The target is a lumazine-binding protein from Weeksellaceae, possibly a single domain of it.

Target sequence: MENKNANSITDYEAIINTMKTYTEGFRTGDTKIFNDVFTKDAVMYGYWNGHFVEGSIENLYASVKQAGAAPNIISHVSILDKTTTTALVRNEVEANATGDNFTEFHSLIKEGDVWKIVSKVFHKYDH

Starting nanobody, numbered sequentially along the chain: QVQLQESGGGLVQPGGSLRLSCAASGFTSSIKIMGWFRQAPGKEREFVAASLLYYPPTNYADSVKGRFTISTDNAKNTVYLQMNSLNSGDTAVYYCAAARSSKLTNVGPEDFDYWGQGTQVTVSS

The predicted pose of the binder on its target:
């Protein structure tokens, strides 16, 4: 059985707002913001300067705390697909705190009434 | 299958500095974090510092922040602990530790898979 509730506009807007809150954490350098957007056991994967990075999303929080705010950060979010409880998001990111640019893929879950990121998979560009 | 070898311990006067080194050998490709713990007589082994090998963040115990610096030389599979402004409370056996997990925060001895033999640091006037 499939109905419009699986693709409600409200859920699309909520997913986008989660990703905007995610970007705000980087912009301000306030890592407490990430508690509102990631699940407790969220994970991250990607390559950093040629080396495979994996593990708890808390390593991202520590990295942001050390790097500080990114006042010029900008992003563009595309929802690739969703269900009533899951979502896949592509996020383009420019000008983080270290001046790096990324293409990111995020998986989200609806936890109660809130959409949260369960995984971050990132591609870091040179320059 | 991973061996950790510490060096650099010794006797130092208060206010002095020491640099500890720890080289990893064996199946080192599985290691994500290296760090340091210490154990004073009659005390439990306590966290000092840890670093992810391939991602920027480091973590320090509050008692050593600003005085100790952890760094890595990934080409040599080596972690260092630069200890400045030493005081008598820093007297302990210092253990190098490594883990296959990437957990950097709220870490205890149970989060680490491999341990060195320990090197004595003694701060005395």

All structures and binding outcomes here are computed predictions, with no measurements behind them.

What happens when the starting binder receives I31L, T58S and T105V? Ile31 in CDR1 has no steady target contact. Thr58 in CDR2 hydrogen-bonds to target Gln66 through both backbone and side chain, and Thr105 in CDR3 hydrogen-bonds to target Glu58.

Result: The mutant is predicted to boost binding and becomes the incumbent, the design on which further mutations are made. Leu31 stays off the interface, Ser58 keeps only the backbone bond, and Val105 rests against Glu58. Binder Pro56 gains a backbone hydrogen bond to Gln66, which may help, but no single mutation can take the credit.

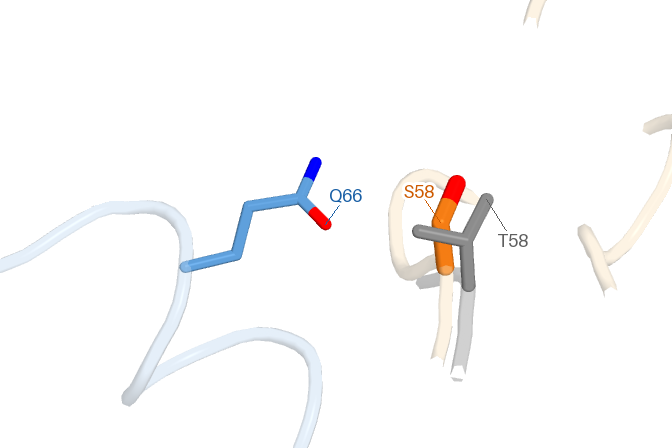
T58S beside target Gln66, with the old side chain gray, the new one orange and the target blue. Throughout, dashed lines are the polar contacts of just the one model drawn; a bond that most other predictions lack is treated as absent in the text.

How does Y55F fare? Binder Tyr55, in CDR2, lies against target Met44, Trp48, Val53, Asn59 and Ser63.

Result: It is inferior to the incumbent by the score. No reliable bound structure emerges. Only a hydroxyl has been removed, suggesting that this group suits the partly polar site, although the contacts show no hydrogen bond to explain why.

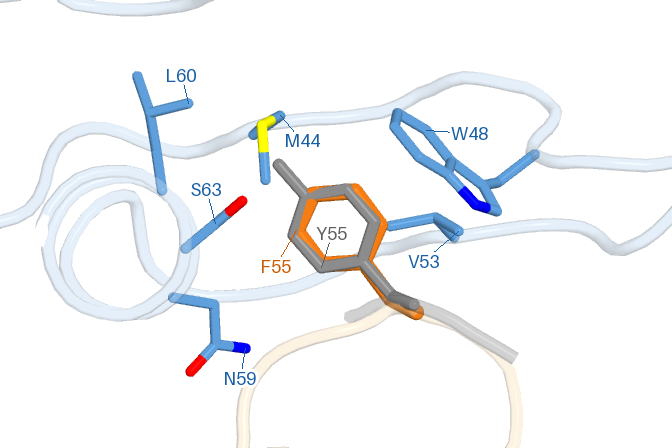
Y55F among target Met44, Trp48, Val53, Asn59 and Ser63.

What if Y55F comes with P56V and S58R? Beside Tyr55 and its broad patch, binder Pro56 touches target Trp48, and the backbones of Pro56 and Ser58 bond to target Gln66.

Result: Predicted binding diminishes sharply. The binder cannot be placed with confidence. The loss exceeds that of Y55F alone, so one or both added mutations probably contribute.

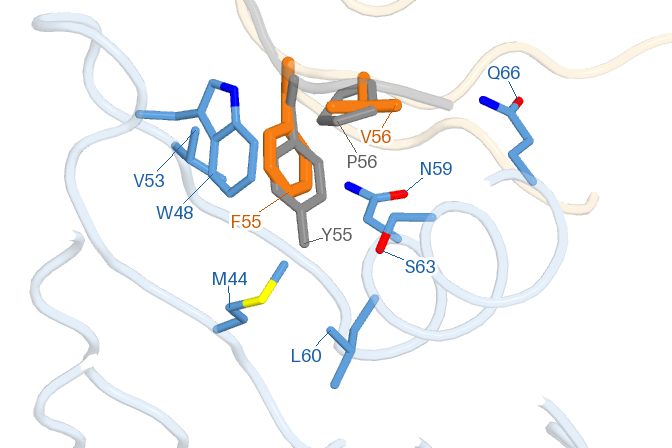
Y55F and P56V with target residues including Met44, Trp48, Val53 and Gln66.

What do Y54R and L104F do together? Binder Tyr54 in CDR2 leans on target His51, while Leu104 in CDR3 only grazes target Asn59 and Ala62.

Result: By the score, this mutant is far inferior. Its position on the target is uncertain. Lost aromatic packing against His51 and crowding by Phe104 are both possible causes.

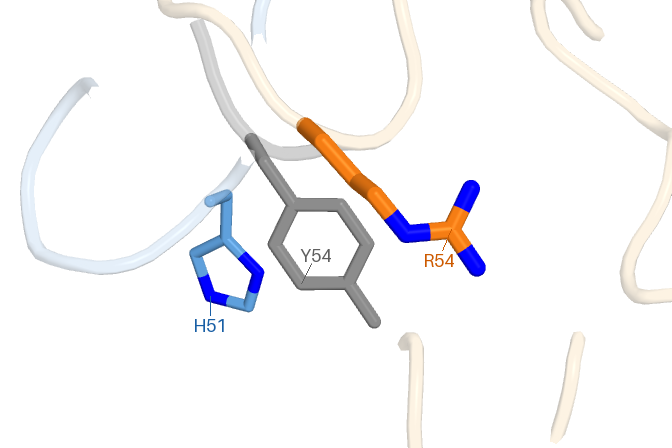
Y54R next to target His51.

Does V107L make a difference? Binder Val107 sits in CDR3 and has no consistent contact with the target.

Result: The mutation is predicted to diminish binding. Leu107 makes no steady contact either, so the interface does not explain the loss. An effect on loop shape is conceivable.

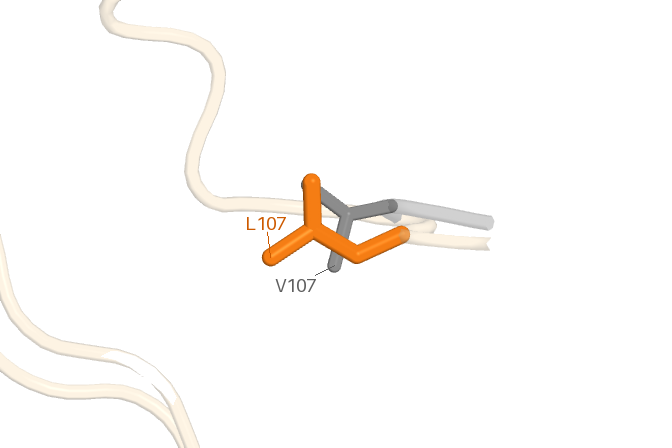
V107L, with no target residue near enough to draw.

How does the binder respond to P56I and S58N? Its Pro56 rests on target Trp48, and both old residues make backbone hydrogen bonds to target Gln66.

Result: The pair scores as far inferior to the incumbent. The complex is too uncertain to yield contacts. Proline restricts the backbone, so replacing it may unsettle CDR2, though Asn58 could share the blame.

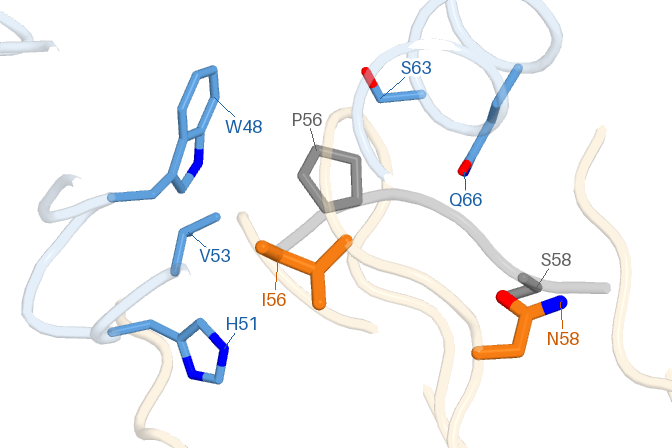
P56I and S58N near target Trp48, His51, Val53, Ser63 and Gln66.

What follows from Y55M, P56S and P57S? Binder Tyr55 covers the target patch around Met44 and Val53, Pro56 meets target Trp48 and Gln66, and Pro57 lies on Ala62 and Ser63 of the target helix.

Result: Binding is predicted to diminish greatly. No dependable pose is found. Removing an aromatic ring and both prolines plausibly costs packing and rigidity at once, but the effects cannot be separated.

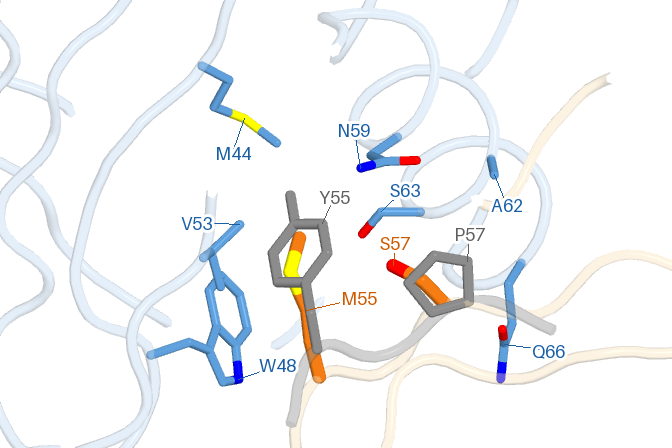
Y55M and P57S with target residues including Met44, Trp48, Ala62 and Ser63.

What is the effect of Y55L alone? It puts a branched aliphatic side chain where the binder's tyrosine touches target Met44, Trp48, Val53, Asn59 and Ser63.

Result: The score rates it far inferior. Again there is no trustworthy placement. Since phenylalanine costs less than leucine, the site seems to favor a flat aromatic ring, ideally with its hydroxyl, over mere hydrophobicity.

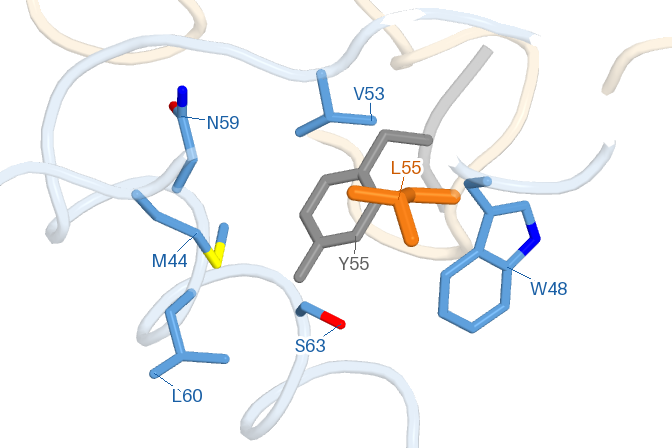
Y55L among target Met44, Trp48, Val53, Asn59 and Ser63.

How do Y54R, S102R and L104H perform? Binder Tyr54 touches target His51, and Leu104 brushes target Asn59 and Ala62. Ser102, in CDR3, hydrogen-bonds to the backbone of target Glu54 and, through its own backbone, to Asn59.

Result: Together they are predicted to diminish binding steeply. The new contacts cannot be determined. Arginine may be too long for the close fit of Ser102, but either other mutation could also be responsible.

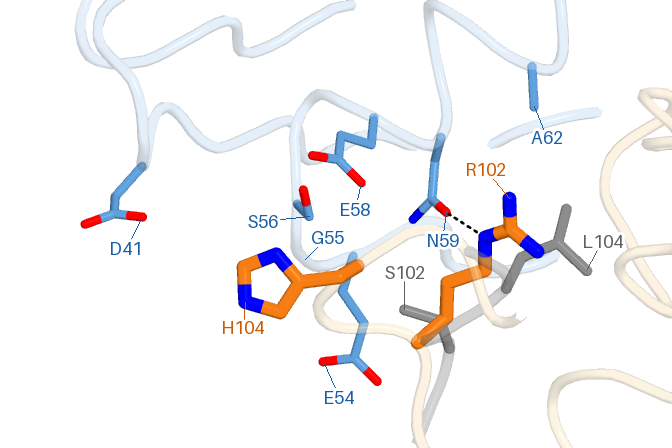
S102R and L104H near target Glu54, Glu58, Asn59 and Ala62.

What about P57G? Binder Pro57 presses its ring against target Ala62 and Ser63, whereas glycine has no side chain.

Result: This mutant is superior by the score and becomes the incumbent. Gly57 only skims Ala62, Ser63 and Gln66, but its neighbors adjust. The backbone bond of binder Pro56 moves from target Gln66 to Ser63, Ser58 gains a side-chain bond to Gln66, and Tyr55 loses contact with target Asn59. Without this proline, the loop may settle into better hydrogen bonding along the helix.

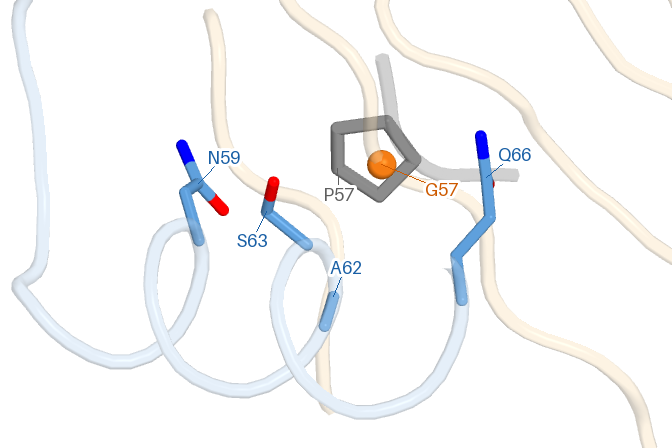
P57G facing target Asn59, Ala62, Ser63 and Gln66.

Where do G57A and V105Y lead? Binder Gly57 makes only glancing contact with the target helix, and Val105 touches target Glu58.

Result: The pair is predicted to boost binding and is carried forward in the new incumbent. Ala57 sits against target Ala62 and Ser63, while Tyr105 spans Glu58 and Ala62. A methyl group may restore packing without proline's constraint, and the ring may cover more of the helix, but neither effect is isolated.

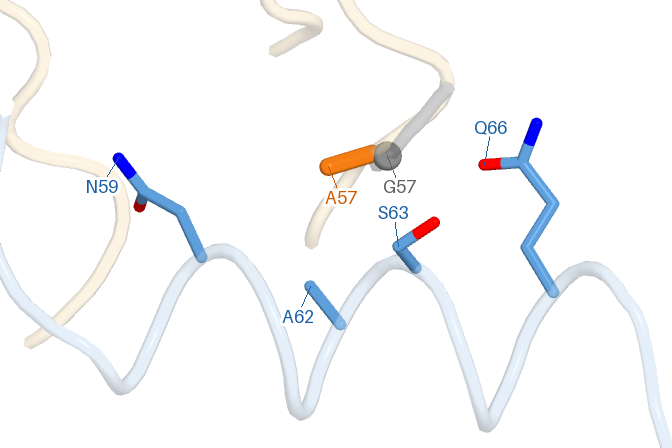
G57A facing target Asn59, Ala62, Ser63 and Gln66.

What comes of Y54E with S102R? Binder Tyr54 lies on target His51, and Ser102 hydrogen-bonds with target Asn59 and the Glu54 backbone.

Result: The mutant is far inferior by the score. Glu54 of the binder touches and hydrogen-bonds to His51. Arg102 bonds to the backbone of target Phe52 and lies against target Glu54 in a salt bridge. However, the serine's bonds vanish, as does the salt bridge from binder Lys32 to that same glutamate, so the new interactions may simply displace better ones.

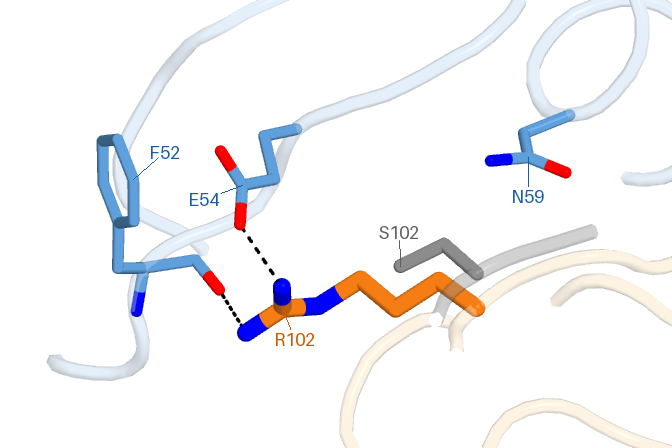
S102R with target Phe52, Glu54 and Asn59.

How does L52Q compare with the incumbent? Binder Leu52, in CDR2, rests against target Asn59.

Result: Predicted binding is greatly diminished. Gln52 does hydrogen-bond to Asn59, but that probably fails to repay the cost of stripping water from an amide and losing leucine's nonpolar packing.

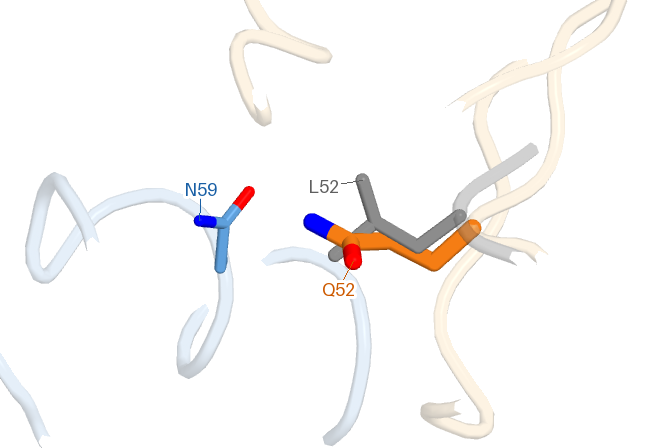
L52Q beside target Asn59.

What does P56V do by itself? Binder Pro56 touches target Trp48 and makes a backbone hydrogen bond to target Ser63.

Result: Valine proves far inferior by the score. It keeps the Ser63 bond but contacts target Gln66 instead of Trp48. Proline's fit against the indole ring, its rigidity, or both seem important, consistent with the earlier mutants that replace it.

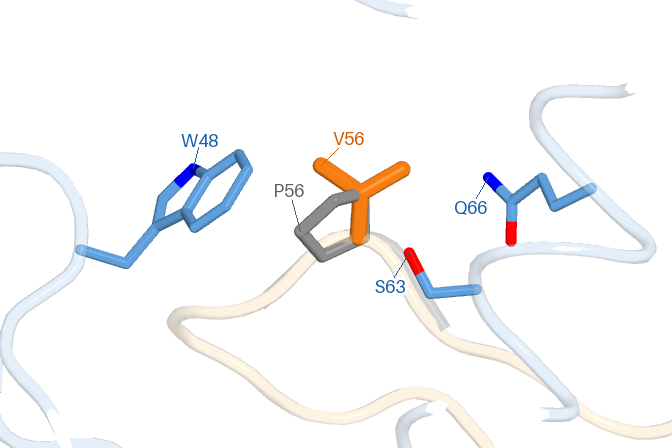
P56V with target Trp48, Ser63 and Gln66.

What if S102R is paired with Y105R? Binder Ser102 bonds with target Asn59 and the Glu54 backbone, and Tyr105 covers target Glu58 and Ala62.

Result: The combination is predicted to diminish binding severely. Arg102 bonds to the backbones of target Phe52 and Glu54 and lies along Val53 and Glu54, but loses the Asn59 bond. Arg105 stays against Glu58 and adds a salt bridge, but leaves Ala62. Complementary charge apparently cannot replace the earlier fit, though each arginine's share is unknown.

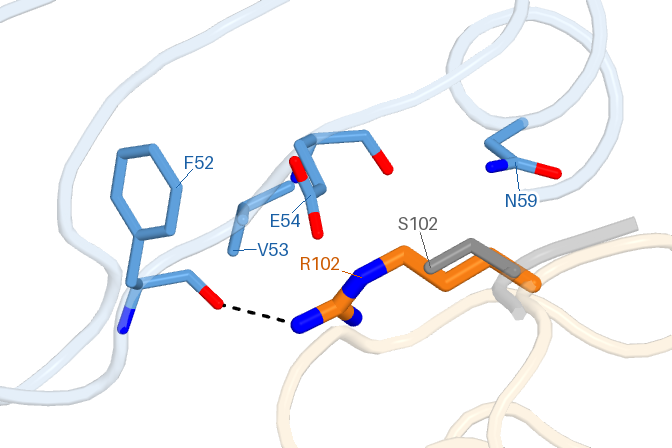
S102R with target Phe52, Val53, Glu54 and Asn59.

The best design overall carries I31L, P57A, T58S and T105Y. It is far superior to the start by the score, and its interface is predicted with moderate confidence.

Final sequence: QVQLQESGGGLVQPGGSLRLSCAASGFTSSLKIMGWFRQAPGKEREFVAASLLYYPASNYADSVKGRFTISTDNAKNTVYLQMNSLNSGDTAVYYCAAARSSKLYNVGPEDFDYWGQGTQVTVSS

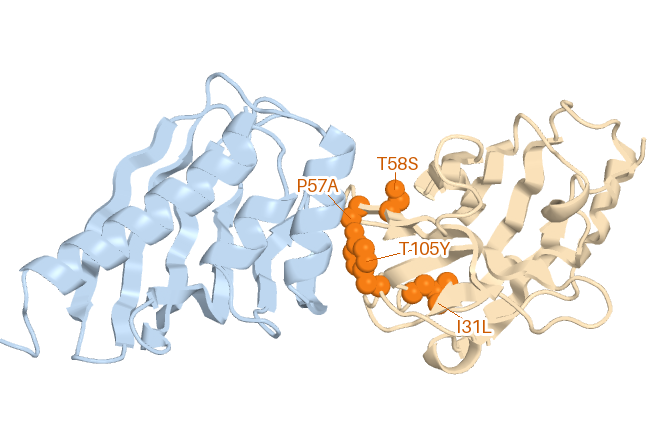
The final complex, with the target pale blue, the binder pale orange and side chains that differ from the start as orange spheres.

Against this target, the predictions favor a binder whose CDR2 carries most of the interface. They prefer tyrosine at 55 against target Met44, Trp48 and Val53, proline at 56 against Trp48, and nonpolar leucine at 52 beside Asn59. Small residues such as Ala57 and Ser58 appear to let the loop follow the target helix and hydrogen-bond to Ser63 and Gln66. The favored design also has Lys32 paired with target Glu54, Tyr54 on His51, a compact, polar Ser102, and Tyr105 over Glu58 and Ala62, although none of these positions is tested alone.

The predictions argue against replacing binder Tyr55 or Pro56, putting glutamine at 52, or enlarging Val107 to leucine. They also disfavor every combination tried with a charged residue at binder position 54, 102 or 105, even where a new salt bridge forms.